# Designing a Minibinder Against a Bacterial Nucleotidyltransferase Domain

## The target and its site

The target is a polymerase nucleotidyl transferase domain-containing protein from bacteria. Enzymes of this broad family transfer nucleotides onto other molecules. The binder is a minibinder of 90 residues. Structures and effects alike are computed from modelled interfaces; nothing here is measured.

Target sequence: MTQKEKVAVVARKFKQAIENKYDIIEMKLFGSSARNDHSKTSDIDLMVRLQKVDRKIEEDLFDMAYDLELEYDCVIDVIVLPQNLGNYIPLYQNIQKEGIAI

Starting design: NDILDILAEPMEEIIESIEEILEESNDPELKKEIRAFLKESKKRLKKLKKLAKKAEGNPEKREEVNRLLRQELQKLKQKWKIFSYQFENE

Co-folded model of the target and the binder:
């Protein structure tokens, strides 16, 4: 399995796991995976913006990511953003510039 | 060798990077946010270190601790990115 194929499968499975439990506003792949930088050791950078975020929801998403890391032998870095961005606007704007919608 | 020993250096490096932002930032709201985060993160890491030692020799408890340590690393990486972008936009 190529890194590009692994990224696509992992992103799809992560979205499927989340959308069964939570209300997704948007989800994006960003970072090296979005820039077509196909190192086998590259992290999979995912942004998930949810209608509601609290500590318990965030930890649940991290657990879902961990299960995928074990299954696919990869590293997933997850950014969980709320509906009201507030101080997260600079990061969000950067992700919007290069991110790929999932 | 347990997962804490493997993750300790990456976690310390991220914490040090966040502490550098705290020292260099001129934004009092960002500094307040960073101080609160670091206080809670260090408290959780102290508890996780104790749990990791108690889990020695028990594979099921070690897996539970590994999951919690990975969650903490995710929180550190996420907050580092958030704080870095806020700082760069000062």

The site on the target has three parts. A helical stretch from R55 to L70 offers many acidic residues (E58, E59, D63, D67, E69) along with the aromatics F62 and Y66. Strand residues V75 to V80 add D77 and exposed backbone. The stretch from N87 to N94 includes P90 and L91. The binder meets this surface mostly with its helix 3, while helix 2 contributes E33.

Each variant below is compared with the parent, the best design so far. A variant expected to bind more strongly becomes the new parent; otherwise the parent stays.

## The helix around D63 and Y66

What does the swap Q71N do, midway along the binder's helix 3?

Prediction: the variant is expected to be a stronger binder, and it becomes the parent. The binder's Q71 packs on the target's E59 and hydrogen-bonds to D63. N71 keeps the D63 bond and packs on F62 instead. Some packing by the binder's R67 and K75 disappears, so the contacts don't clearly explain the gain.

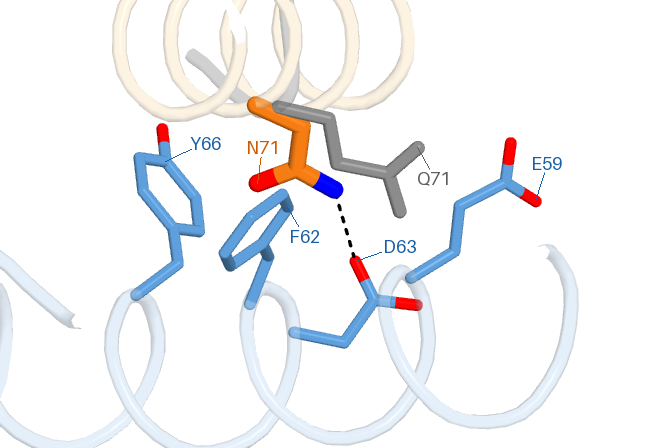
Close-up of Q71N with the target's E59, F62, D63 and Y66 in blue, the old side chain in gray and the new one in orange. Here and below, any dashes link polar atoms that lie close in one sampled model; a bond that most other predictions lack is treated as absent in the text.

One helical turn earlier sits R67. What follows from R67V?

Prediction: this variant is expected to be a much weaker binder, so the parent stays. R67 forms salt bridges with the target's D63 and D67, hydrogen-bonds to the backbone of D63 and packs on Y66. V67 hardly reaches D63. The likely reason is charge: valine cannot pair with acidic residues. New salt bridges from the binder's E72 and K81, to the target's R55 and D45, don't make up for it.

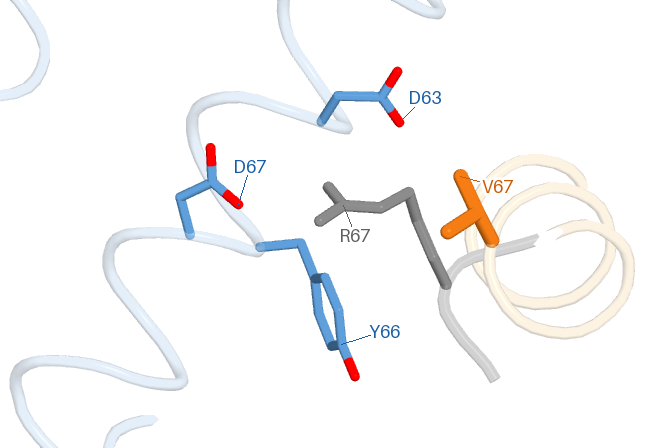
Close-up of R67V with the target's D63, Y66 and D67.

## The N87 loop and the I79 strand

On the binder's helix 2, E33 faces the target's loop. What if it is shortened by E33D?

Prediction: a weaker binder is expected, and the parent is kept. Both E33 and D33 hydrogen-bond to the target's N87, so the local contact survives. Elsewhere, the binder's E63 loses its bond to Y66 and R70 loses its salt bridge with D77. Aspartate's shorter reach may strain the fit, but the contacts don't settle it.

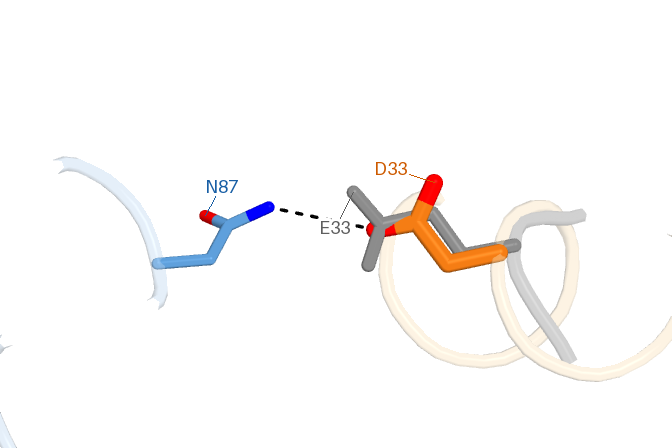
Close-up of E33D with the target's N87.

Near the end of helix 3, what do K81W and I82E do together?

Prediction: the pair is expected to make a much weaker binder, and the parent stands. W81 keeps the packing of K81 on the target's I79 and L91 and adds F30. E82 still packs on Y88, as I82 does. The binder's E63, R70 and Q78 each lose a polar contact with the target. Losing a positive charge and a greasy side chain may both hurt, but the two swaps can't be separated here.

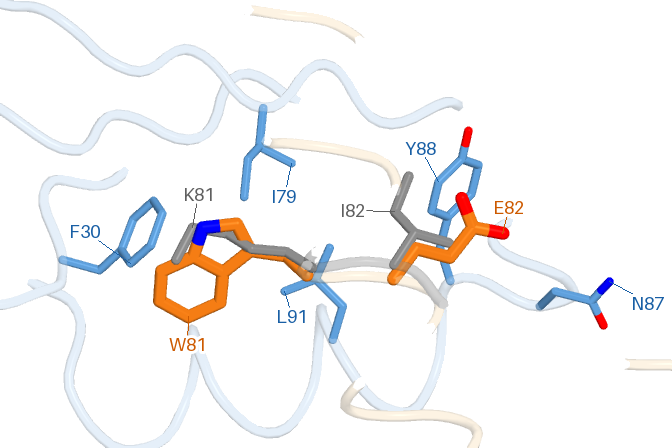
Close-up of K81W and I82E with the target's F30, I79, N87, Y88 and L91.

## Y66, E58 and the strands

E63 lies early in the binder's helix 3. What does E63H change?

Prediction: the variant is expected to be a weaker binder and is not carried forward. E63 hydrogen-bonds to the target's Y66, whereas H63 makes no lasting contact with the target. The lost bond is a plausible cause, though the binder's R70 also gives up its salt bridge with D77, and Q86 its packing on N87.

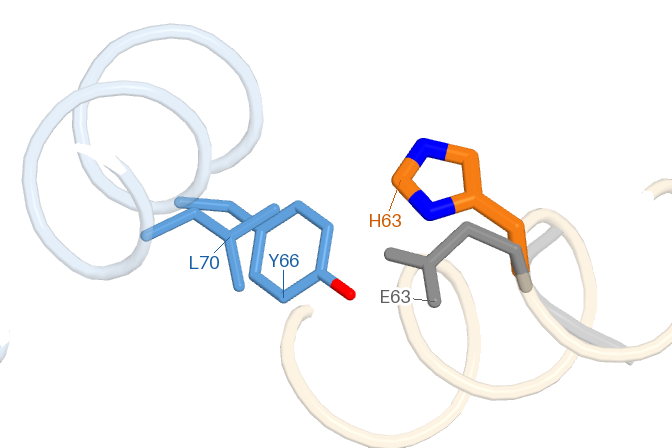
Close-up of E63H with the target's Y66 and L70.

What if N66R and K75Y are made together on helix 3?

Prediction: this variant is expected to bind less strongly, leaving the parent in place. The binder's N66 only grazes the target's Y66, and R66 finds no stable partner. K75 has a salt bridge with E58, though it also sits near the like-charged R55. Y75 replaces this with packing on R55, E58 and F62. An uncharged tyrosine cannot keep the salt bridge, which may be the cost, but neither swap is tested alone.

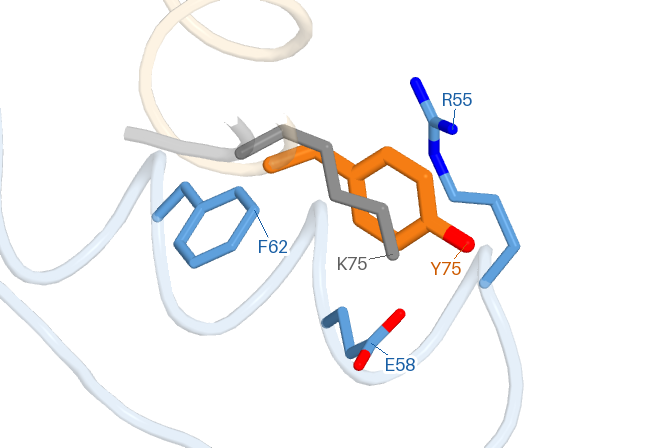
Close-up of K75Y with the target's R55, E58 and F62.

How does the parent respond to R67Y with Q74S?

Prediction: a much weaker binder is expected, and the parent remains. Y67 packs on the target's D63 but loses both salt bridges. S74 still packs on F62, yet drops the hydrogen bonds that Q74 makes to the backbone of I76 and V78. The loss of charge at 67 fits the result seen with R67V, although the share due to Q74S is unknown.

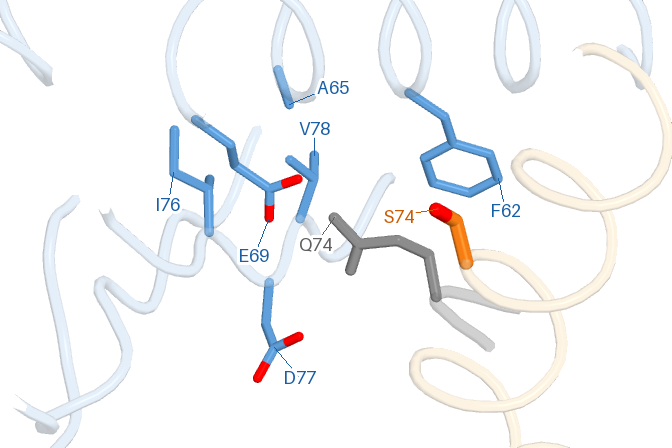
Close-up of Q74S with the target's F62, A65, E69, I76, D77 and V78.

K81 packs against the strand. What does K81N do by itself?

Prediction: the variant is expected to be a far weaker binder, so the parent is unchanged. N81 packs on the target's I79 and L91 just as K81 does, so the local contacts don't explain the drop. The binder's E63 and R70 lose polar contacts with Y66, D77 and the backbone of I76. Asparagine's missing positive charge is one possible reason beside such an acidic target surface.

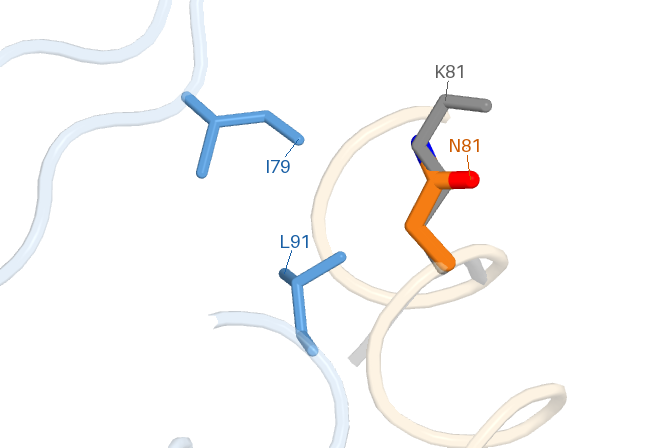
Close-up of K81N with the target's I79 and L91.

## P90, the strands and D63

At the tail of the binder's helix 3, what does N89R do?

Prediction: it is expected to bind about as well as the parent, which stays. R89 packs on the target's P90 as N89 does, and adds a hydrogen bond to Q93. That extra bond brings no clear benefit, perhaps because the chain end is loosely held.

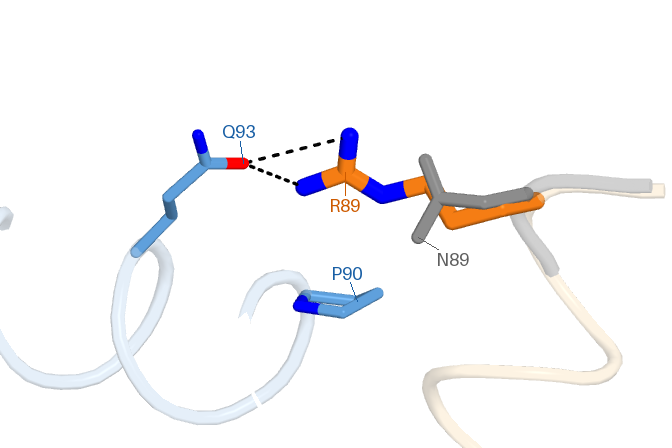
Close-up of N89R with the target's P90 and Q93.

What if Q78 loses one carbon of length through Q78N?

Prediction: a weaker binder is expected, and the swap is dropped. Q78 hydrogen-bonds to the target's E58 and to the backbone of V80, and packs on I79. N78 keeps the packing but bonds to the backbone of V78 instead, losing E58 and V80. The shorter side chain probably can't reach the same partners.

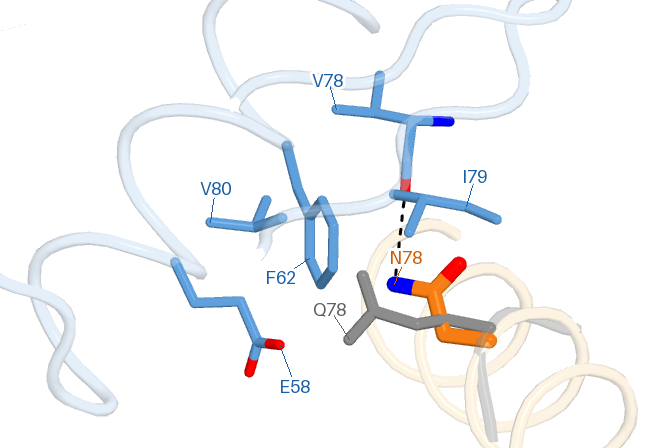
Close-up of Q78N with the target's E58, F62, V78, I79 and V80.

What is the joint effect of Q74N and K81R?

Prediction: no clear change in binding is expected, and the parent is kept. N74 holds its packing on the target's F62 but loses the hydrogen bonds to the backbone of I76 and V78. R81 gives up L91, keeps I79, and gains packing on F30 and a salt bridge with D45. Retaining a positive charge at 81 may offset losses elsewhere, though the swaps come as a pair.

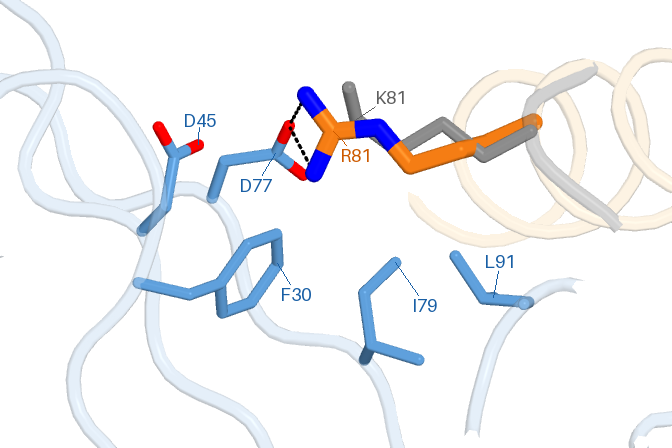
Close-up of K81R with the target's F30, D45, D77, I79 and L91.

What happens with E33Y on helix 2 and R67I on helix 3?

Prediction: the double variant is expected to be a much weaker binder, and the parent holds its place. Y33 hydrogen-bonds to the target's Y88 rather than N87. I67 only brushes D63, and the salt bridges with D63 and D67 are gone. As with valine, an uncharged side chain at 67 cannot replace arginine's pairing, but E33Y may add to the loss.

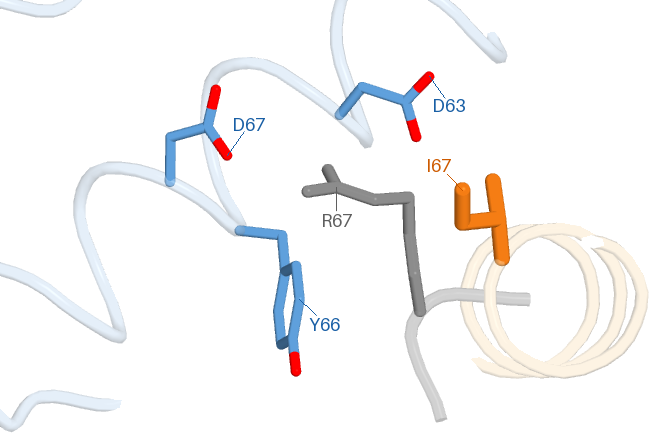
Close-up of R67I with the target's D63, Y66 and D67.

## E69, E59 and the N87 to P90 stretch

R70 and E72 lie close together on helix 3. What do R70K and E72D do?

Prediction: binding is expected to stay about the same, with the parent retained. K70 keeps its packing on the target's Y66 and its salt bridge with E69, but loses D77 and the backbone of I76. D72 gains a salt bridge with R55, where E72 has no stable contact. Keeping the positive charge at 70 may help the pair stay level.

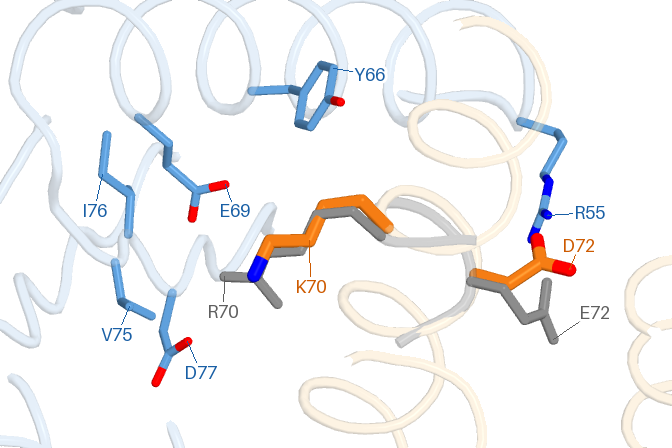
Close-up of R70K and E72D with the target's R55, Y66, E69, V75, I76 and D77.

What if two arginines enter helix 3 through N66R and N71R?

Prediction: this variant is expected to be a stronger binder, and it becomes the parent. R71 packs on the target's E59 and F62 and forms salt bridges with E59 and D63, where N71 packs on F62 and hydrogen-bonds to D63. R66 now packs on Y66. Added positive charge facing acidic residues is the likely reason, though the credit can't be divided between the swaps.

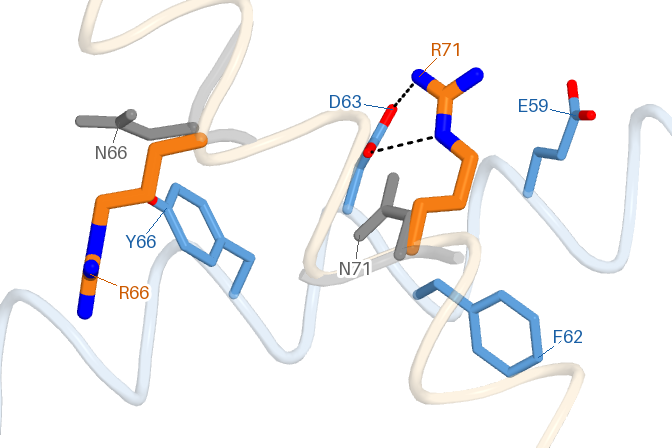
Close-up of N71R and N66R with the target's E59, F62, D63 and Y66.

Returning to the tail, what does N89E do?

Prediction: the variant is expected to match the parent, which is left as it is. N89 barely meets the target's P90, while E89 packs on it. Reversing the charge tried in N89R also makes no clear difference, so this position seems to matter little.

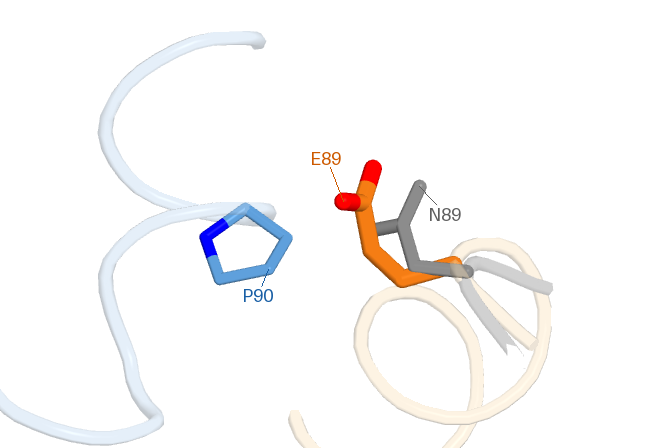
Close-up of N89E with the target's P90.

What do Q86F and N89A do together, near the same end?

Prediction: about equal binding is expected, and the parent is not replaced. F86 keeps the packing of Q86 on the target's N87 and adds P90, which A89 also packs on. More nonpolar contact gives no clear gain, and these contacts don't show why.

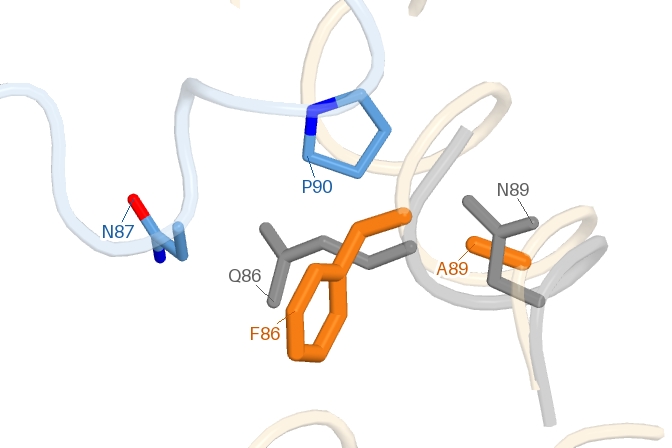
Close-up of Q86F and N89A with the target's N87 and P90.

## R55, N94 and D67

R44 sits within the binder's helix 2. What follows from R44P?

Prediction: a weaker binder is expected, so the parent stays. R44 lies near the target's like-charged R55, and P44 has no stable contact. Relief from that repulsion doesn't bring a gain. Proline fits poorly inside a helix, which may disturb the binder's shape; its I82 and Q86 also lose packing on Y88 and N87.

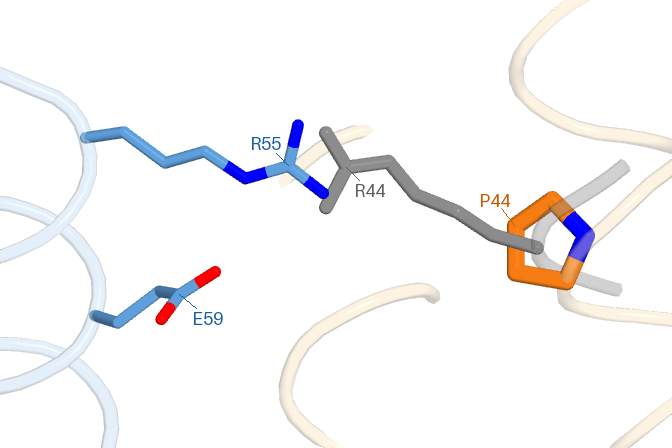
Close-up of R44P with the target's R55 and E59.

What do K54E, late in helix 2, and Y85S, late in helix 3, do together?

Prediction: the variant is expected to bind about as well as the parent, which is retained. Neither K54 nor E54 touches the target. S85 keeps packing on the target's P90 and L91 but loses all contact with N94, including Y85's hydrogen bond. The N94 contact may therefore be dispensable, though a gain from K54E could be hiding its cost.

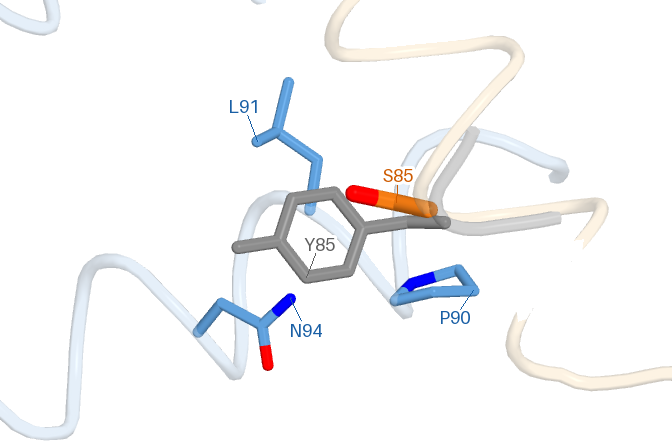
Close-up of Y85S with the target's P90, L91 and N94.

What is the effect of combining R67Y and K81P on helix 3?

Prediction: a much weaker binder is expected, and the parent survives. The model can't place Y67 or P81 reliably, so their contacts can't be compared with those of R67 and K81. The swaps remove two positive charges and put a proline in a helix, either of which could contribute.

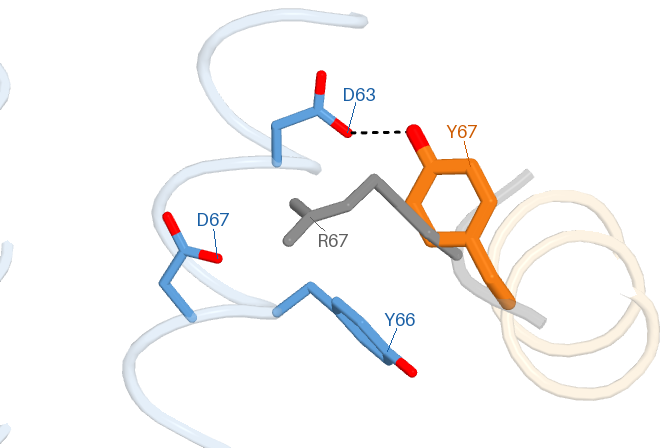
Close-up of R67Y with the target's D63, Y66 and D67.

## The final design

The best design is the parent that gained R66 and R71. It differs from the start only at those two positions, and is expected to be a much stronger binder than the starting design.

Final design: NDILDILAEPMEEIIESIEEILEESNDPELKKEIRAFLKESKKRLKKLKKLAKKAEGNPEKREEVRRLLRRELQKLKQKWKIFSYQFENE

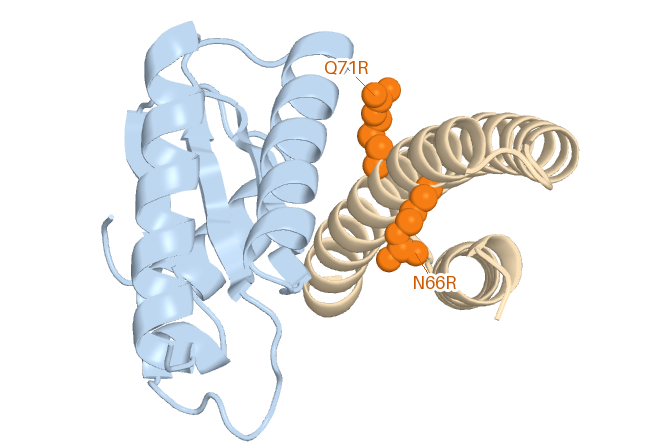
The whole final complex, with the target in pale blue, the binder in pale orange and the side chains that differ from the start as orange spheres.

## What this target wants from a binder

The predictions favor a helix that sets positive side chains against the target's acidic residues. Position 67 is the clearest case: arginine pairs with D63 and D67, and every variant with valine, isoleucine or tyrosine there is expected to be much weaker, though only valine is tested alone. Position 71 favors arginine, which reaches E59 and D63, with the caveat that it arrives together with R66. The latter swap is also part of a weaker variant, so its own value is unclear. At 70, lysine appears to be an acceptable stand-in for arginine, at least alongside E72D.

Position 81 favors a long, positive side chain. Asparagine alone is predicted to be costly, and arginine is tolerated alongside Q74N. At 75, lysine's salt bridge with E58 looks worth keeping, but the evidence comes from a paired swap.

Polar side chains matter where they have specific partners. E63 suits Y66, Q78 has the length to reach E58 and the backbone of V80, and E33 suits N87 better than the shorter aspartate does. The tail is more forgiving: position 89 accepts several kinds of side chain, so changes there offer little predicted leverage.

What to avoid is uncharged side chains at 67, shortened ones at 33 and 78, and proline at 44. A new contact is not enough by itself: several variants gain one and are still expected to be weaker.